# Side-chain changes in a minibinder for a DUF4258 protein

The target is a DUF4258 domain-containing protein from the Parcubacteria group.

Target sequence: MPKVNLVSKKFYWTKHAKEKIRYYGLSENRVKRVFRHPQRVEEGVAENTWAAMQSAGSKGHPYEIWIMYQVKKEVVKIISAWRYPGKTKPGDRVPVPDEILAELGIGRQ

Starting binder sequence: LPRLAAESRGVVERMVEQFAAYARDPGGYTEAEKKRQTRVVIRFIGQVAGVTLDPDSAEDRRRFIALYRANFPADSRSAREFLAAVEALQ

Backbone model:
Amino acid sequence: MPKVNLVSKKFYWTKHAKEKIRYYGLSENRVKRVFRHPQRVEEGVAENTWAAMQSAGSKGHPYEIWIMYQVKKEVVKIISAWRYPGKTKPGDRVPVPDEILAELGIGRQ
Amino acid sequence: LPRLAAESRGVVERMVEQFAAYARDPGGYTEAEKKRQTRVVIRFIGQVAGVTLDPDSAEDRRRFIALYRANFPADSRSAREFLAAVEALQ
Repeated sequence: MPKVNLVSKKFYWTKHAKEKIRYYGLSENRVKRVFRHPQRVEEGVAENTWAAMQSAGSKGHPYEIWIMYQVKKEVVKIISAWRYPGKTKPGDRVPVPDEILAELGIGRQ
Repeated sequence: LPRLAAESRGVVERMVEQFAAYARDPGGYTEAEKKRQTRVVIRFIGQVAGVTLDPDSAEDRRRFIALYRANFPADSRSAREFLAAVEALQ
């Protein structure tokens, strides 16, 4: 564990990610927390991308916070983030909203 | 063997803990889901380590196990369960 040098990974935020963070009432710190402490990580819908989630909300109003990202060397590129109104299980497809799929193009592979 | 950055090691440790916890749950993975998730974890670790690993190659599974042990030397229940799942891929 590096003790003297506490350099964290650099985060690069796409314009799309910034817009979704605002739209869903999230924050960069909340997104970083999902990246650092994921409850689940899945392959993303685009080549060389990953999706990670944390459960959130309350017993009566559960939801999941999802992020989509790439990792290259010491850079984490945040591509998107959203809230999913429900619960998924491991093995389910990543619940990417249709508008996000459309805004990112048809690059689901 | 490649060495992962500290933040990447933290993320990987949490992925492995999540995998093992869900694998222990009686209502957790089916066998197919468990194998799929095992492959996902292998590919993720390979990507962050800069190594292309084919989870369906016995040689690459051995390379992966060596890479994993070099980066996560501590023995834990979750690590043992995950590595057993890697060995069980066929």

All structures and binding outcomes described here are computed predictions, not measurements.

## 1. E7T/R43F

This variant removes charges from binder E7 in helix 1 and R43 in helix 2. Their partners are unknown, since the starting design cannot be placed reliably on the target. If both changes are made, binding is predicted to be poorer. The variant's placement is uncertain too, so contacts offer no explanation, and the start remains the running best.

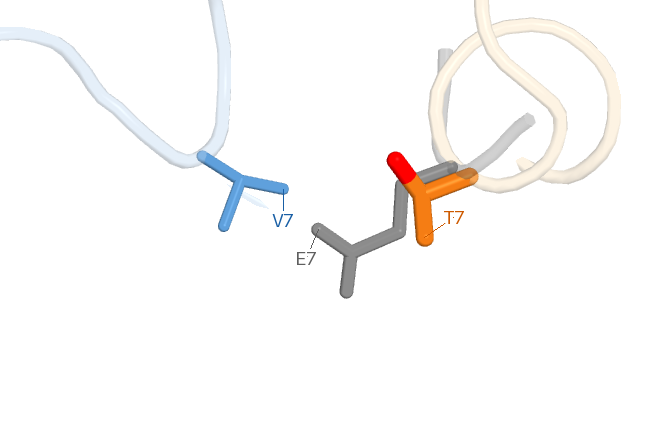
E7T near target V7, with the old binder laid onto the new pose, the old side chain gray, the new one orange and the target blue. These views use one predicted model apiece and draw its polar contacts as dashes; some don't hold up in repeat predictions, and the text doesn't count them.

## 2. Q47G

Binder Q47, in helix 2 and without known partners, loses its side chain. As long as Q47G is included, the binder is expected to underperform the running best. No dependable complex emerges, but glycine may remove a useful group or loosen the helix.

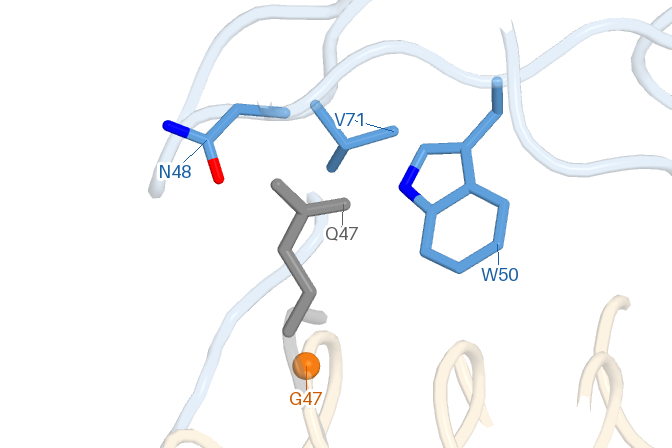
Q47G with target N48, W50 and V71.

## 3. R36Q

Neutral glutamine replaces binder R36 in helix 2, whose contacts are likewise unknown. When R36Q is applied, predicted binding persists about unchanged. The charge seems to matter little in this poorly defined complex, and the change is not kept.

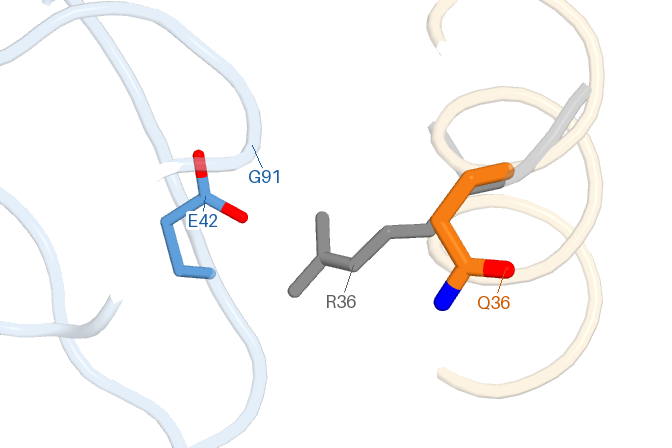
R36Q with target E42 and G91.

## 4. F44V/Q47W

Binder helix 2, still unplaced, loses an aromatic side chain at position 44 and gains one at 47. The mutant is predicted to bind less avidly than the running best. It has no reliable geometry, and neither change can be blamed individually.

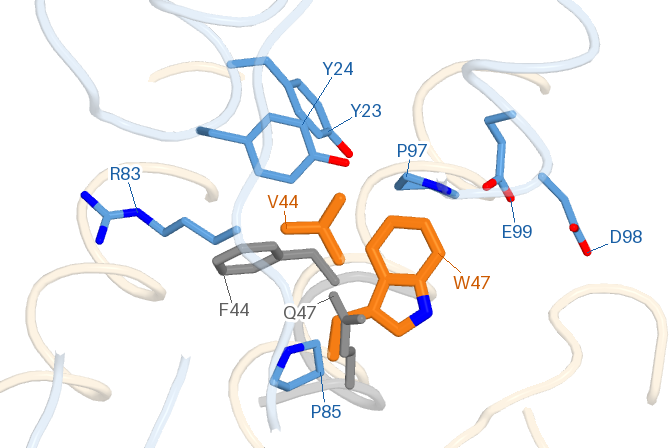
F44V/Q47W with target Y23, Y24, R83, P85, P97, D98 and E99, the old binder laid onto the new pose.

## 5. V40A/Q47R

In the same helix, binder V40 shrinks and Q47 gives way to a positive charge; neither has assignable contacts. In predicted binding, the advantage goes to the running best. The modelled complex is too uncertain to show why.

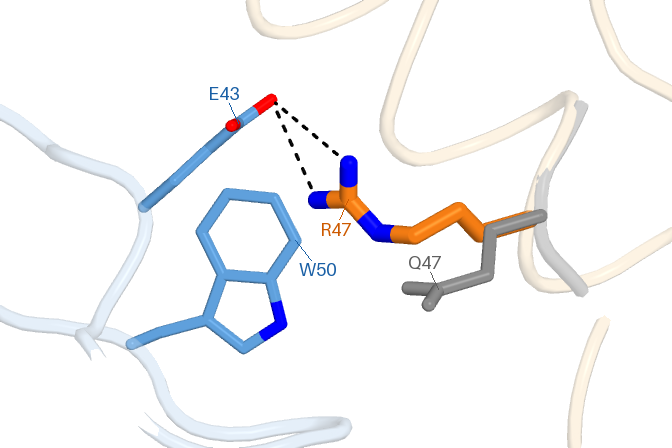
Q47R with target E43 and W50, the old binder laid onto the new pose.

## 6. Y22K

Lysine replaces binder Y22, a helix 1 aromatic with no established partner. If this change is made, binding is expected to be comparable. The binder still finds no definite position, and the starting design stays the running best.

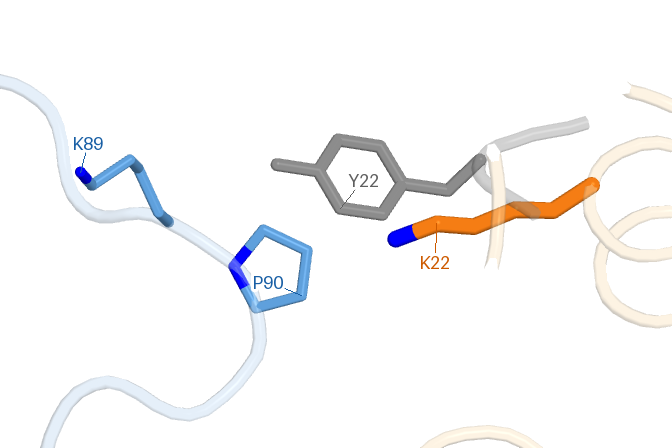
Y22K with target K89 and P90.

## 7. Q47F/V48L

Binder Q47 and V48, helix 2 neighbours with undefined contacts, both become larger and more hydrophobic. With this pair included, the binder is predicted to outbind the running best by a wide margin.

A well-defined complex now appears. Binder F47 rests against target V4, W50, Y69 and V71, while binder L48 touches target L6 and shares a backbone hydrogen bond with target V4. Burial of nonpolar surface plausibly anchors the helix, although this variant cannot divide the credit. Both changes are carried forward.

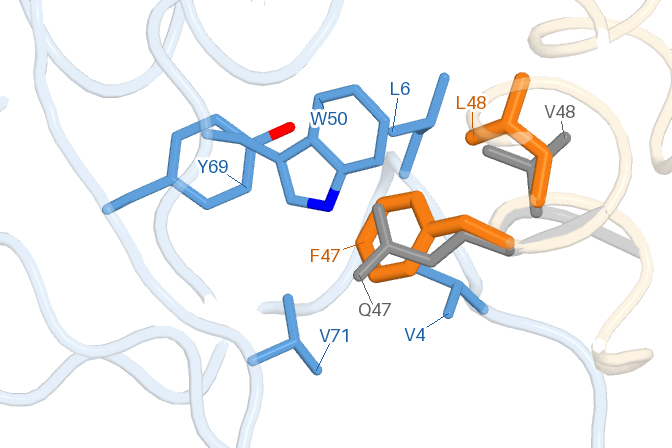
Q47F/V48L with target V4, L6, W50, Y69 and V71, the old binder laid onto the new pose.

## 8. R43L/F47M

Binder R43 forms a salt bridge with target E43, and binder F47 covers the patch around target W50. When leucine and methionine take their places, modelled binding weakens sharply. The complex loses its definition, perhaps through loss of the charge pair, the rigid ring, or both.

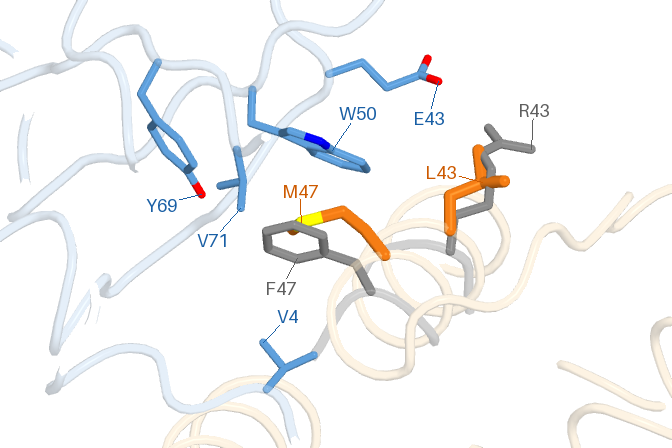
R43L/F47M with target V4, E43, W50, Y69 and V71.

## 9. M15L/Q18N

In helix 1, binder M15 leans on target V41, and binder Q18 only grazes target Q39. The M15L/Q18N mutant is expected to bind more avidly than the running best, and succeeds it.

Binder L15 spans target P38, R40 and V41, and binder N18 hydrogen-bonds to the backbone of target Q39. Elsewhere, binder E33 gains a salt bridge with target K89 and binder R36 reaches target G91, while binder F47 leaves target Y69. A branched hydrophobe and a shorter amide may fit this target strand more closely, but their effects are not separated.

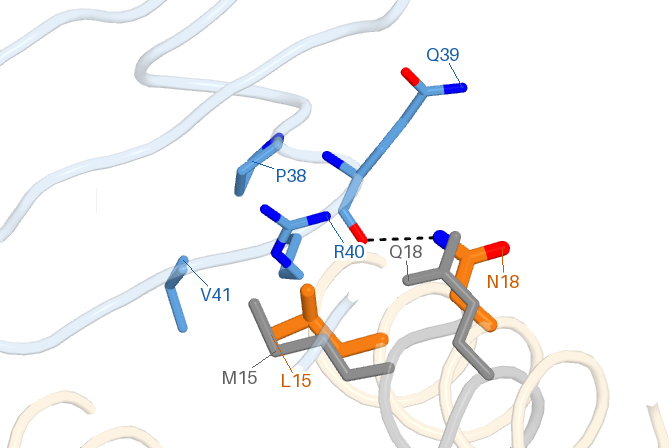
M15L/Q18N with target P38, Q39, R40 and V41.

## 10. L15R

Arginine replaces binder L15, which sits against target P38, R40 and V41. Between variant and running best, predicted binding heavily favors the running best. No reliable arrangement survives, probably because a site that accepts methionine or leucine cannot accommodate a long, charged side chain, particularly beside target R40.

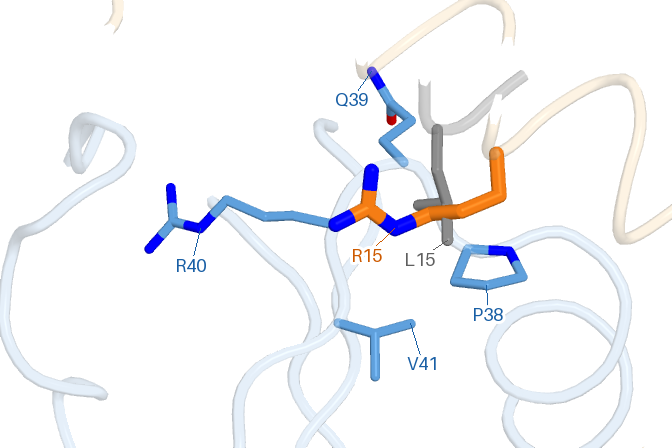
L15R with target P38, Q39, R40 and V41.

## 11. R3W/L48D

Binder loop residue R3 hydrogen-bonds through its backbone to target K3. Binder L48 lies against target V4 and L6, with a backbone bond to the former. If R3W/L48D is made, binding is predicted to be much poorer.

Neither new residue holds a lasting contact. Binder E7, V11 and R36 also part from target V7, L6 and G91, respectively, though binder Y22 meets target K89. Placing a carboxylate among nonpolar groups is a likely cost, but the tryptophan may contribute.

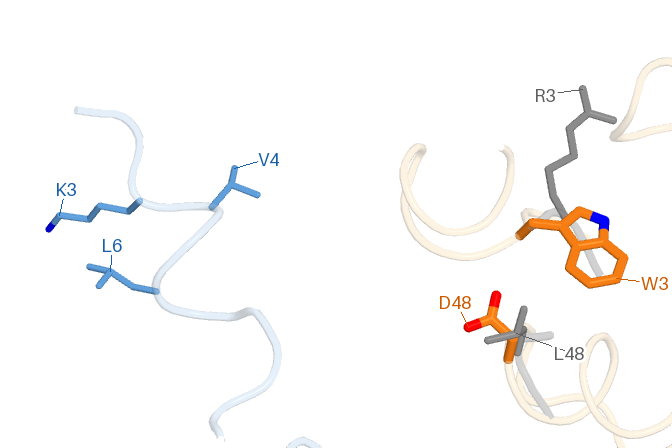
R3W/L48D with target K3, V4 and L6.

## 12. T30W/F44L

Binder T30, in a loop, brushes target K89, whereas binder F44 presses on target V41 and W50. As long as both changes are included, the binder is expected to fall far short of the running best. Its placement becomes uncertain. Leucine may fail to fill the ring's space, or the bulky tryptophan may disturb the loop.

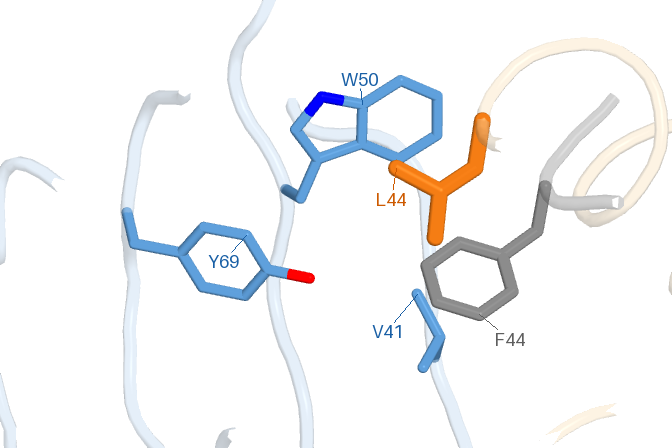
F44L with target V41, W50 and Y69.

## 13. G28D/G50S

Two binder loop glycines acquire side chains: G28, in marginal contact with target K89, and G50, whose backbone hydrogen-bonds to that of target M1. When the pair is applied, predicted binding weakens greatly, and no clear complex remains. Glycine permits backbone angles that strain other residues, so either change could distort a loop.

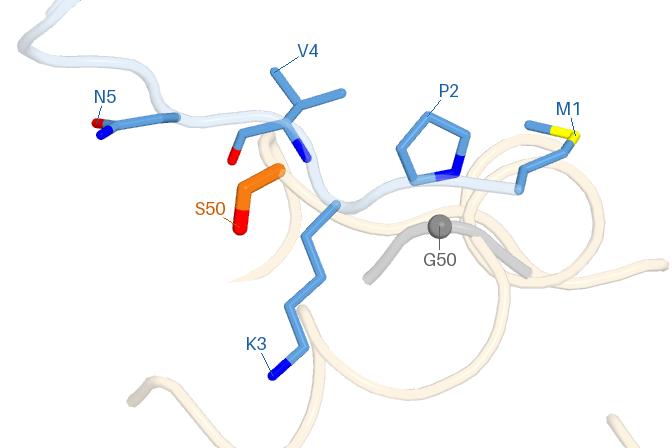
G50S with target M1, P2, K3, V4 and N5, the variant laid onto the earlier design's pose.

## 14. V11L/F44H

Binder V11 in helix 1 contacts target L6 and P38, and binder F44 contacts target V41 and W50. The V11L/F44H mutant is predicted to bind far less avidly than the running best, and cannot be positioned reliably.

Leucine may crowd its site, or histidine may be too polar for the phenylalanine's. Every variant lacking binder F44 has fared worse, which suggests that the ring matters, though each carries a second change.

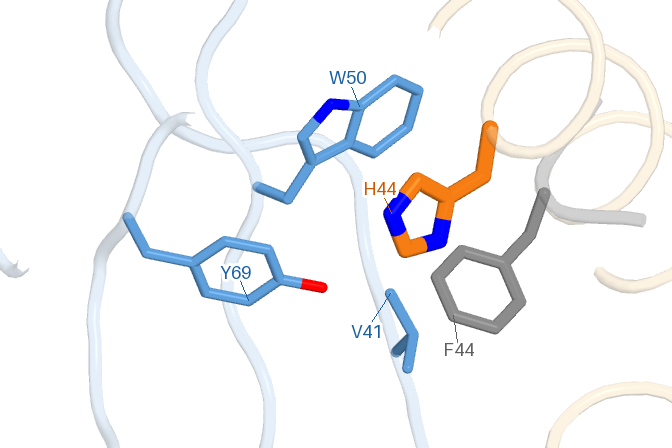
F44H with target V41, W50 and Y69.

## 15. F47Q

Binder F47, now touching target V4, W50 and V71, returns to glutamine. In predicted binding, the advantage goes to the variant, which becomes the running best.

Binder Q47 still lies against target W50, and adds hydrogen bonds to that residue and to the backbone of target V71. Binder E7 and N18 gain bonds to the target backbone at K9 and P38, and binder V40 meets target E42. Contacts of binder R3, E7 and V11 with target K3, V7 and L6 lapse.

The amide apparently satisfies polar groups that a phenyl ring cannot, consistent with the cost of glycine here. The result also hints that V48L drove the gain in variant 7, although the background has since changed.

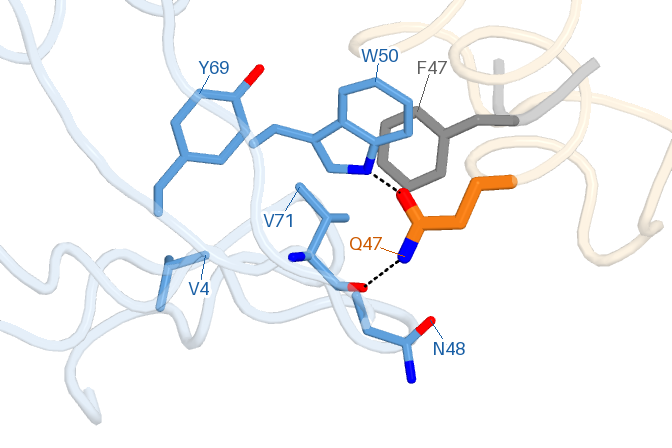
F47Q with target V4, N48, W50, Y69 and V71.

## 16. A5D/R14W

Binder loop residue A5 has no consistent partner. Binder R14, in helix 1, touches target H37 and hydrogen-bonds to it and to the backbone of target R36. If A5D/R14W is made, binding is expected to be better, and both changes are kept.

Binder D5 forms a salt bridge with target K9. Binder W14 covers target H37 and P38 and bonds to the histidine's backbone, while binder E7 gains contact with target F35. Either the new charge pair or the broad indole surface could explain the gain.

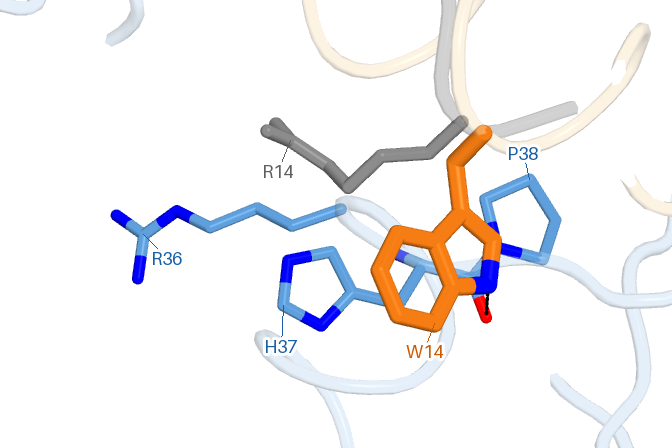
R14W with target R36, H37 and P38.

## 17. W14R/Y22Q

Binder W14, lying on target H37 and P38, reverts to arginine, and binder Y22, lying on target P90, becomes glutamine. With both included, the binder is predicted to track the running best closely, and neither is retained.

Binder R14 recovers its earlier hydrogen bonds, while Q22 finds no stable partner. Binder L15 and N18 regain target P38 and binder E33 touches target K89, but binder E7 leaves target F35. Both aromatics seem replaceable, which points tentatively to A5D in the preceding gain, unless the two changes here offset each other.

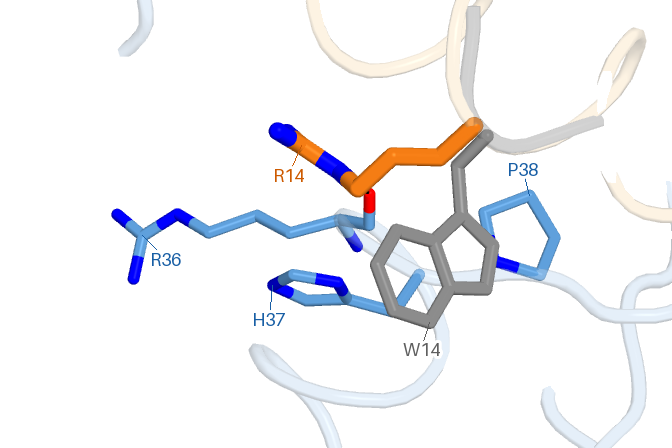
W14R with target R36, H37 and P38.

## What the target wants from a binder

The best design overall is variant 16, which differs from the start by A5D/R14W/M15L/Q18N/V48L. It is predicted to bind far better, through a well-defined interface.

Final binder sequence: LPRLDAESRGVVEWLVENFAAYARDPGGYTEAEKKRQTRVVIRFIGQLAGVTLDPDSAEDRRRFIALYRANFPADSRSAREFLAAVEALQ

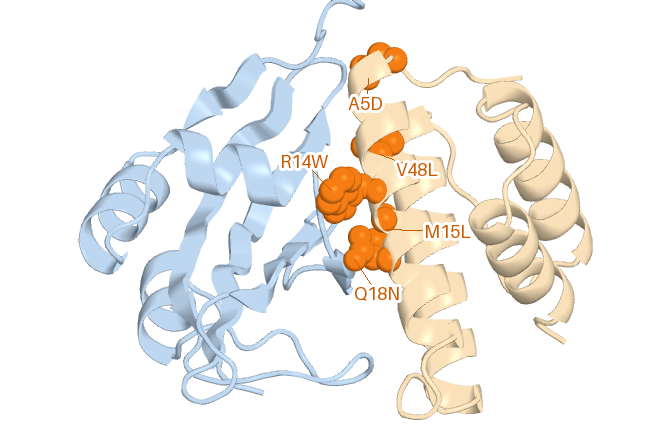
The whole final complex, with the target pale blue, the binder pale orange and side chains that differ from the start as orange spheres.

The predictions favor a nonpolar core supplied by two binder helices. Helix 1 sets V11 against target F35, R36 and P38, and L15 against target R40 and V41. Helix 2 sets aromatic F44 against target V41 and W50, and L48, in the final model, against target V71.

Around this core, they favor matched polar groups. At binder position 47, an amide that bonds to target W50 and the V71 backbone outranks phenylalanine, and the short amide of binder N18 fits beside target Q39. Acidic binder D5 and E7 pair with target K9 and R36, while basic binder R36 and R43 pair with target E42 and E43, though no variant establishes the worth of any one bridge. Binder positions 14 and 22 appear more permissive.

The clearest things to avoid are arginine at binder position 15 and glycine at 47. With less certainty, because the changes come in pairs, the predictions also disfavor an acid at binder position 48 and replacement of binder R43, F44 or the loop glycines G28 and G50.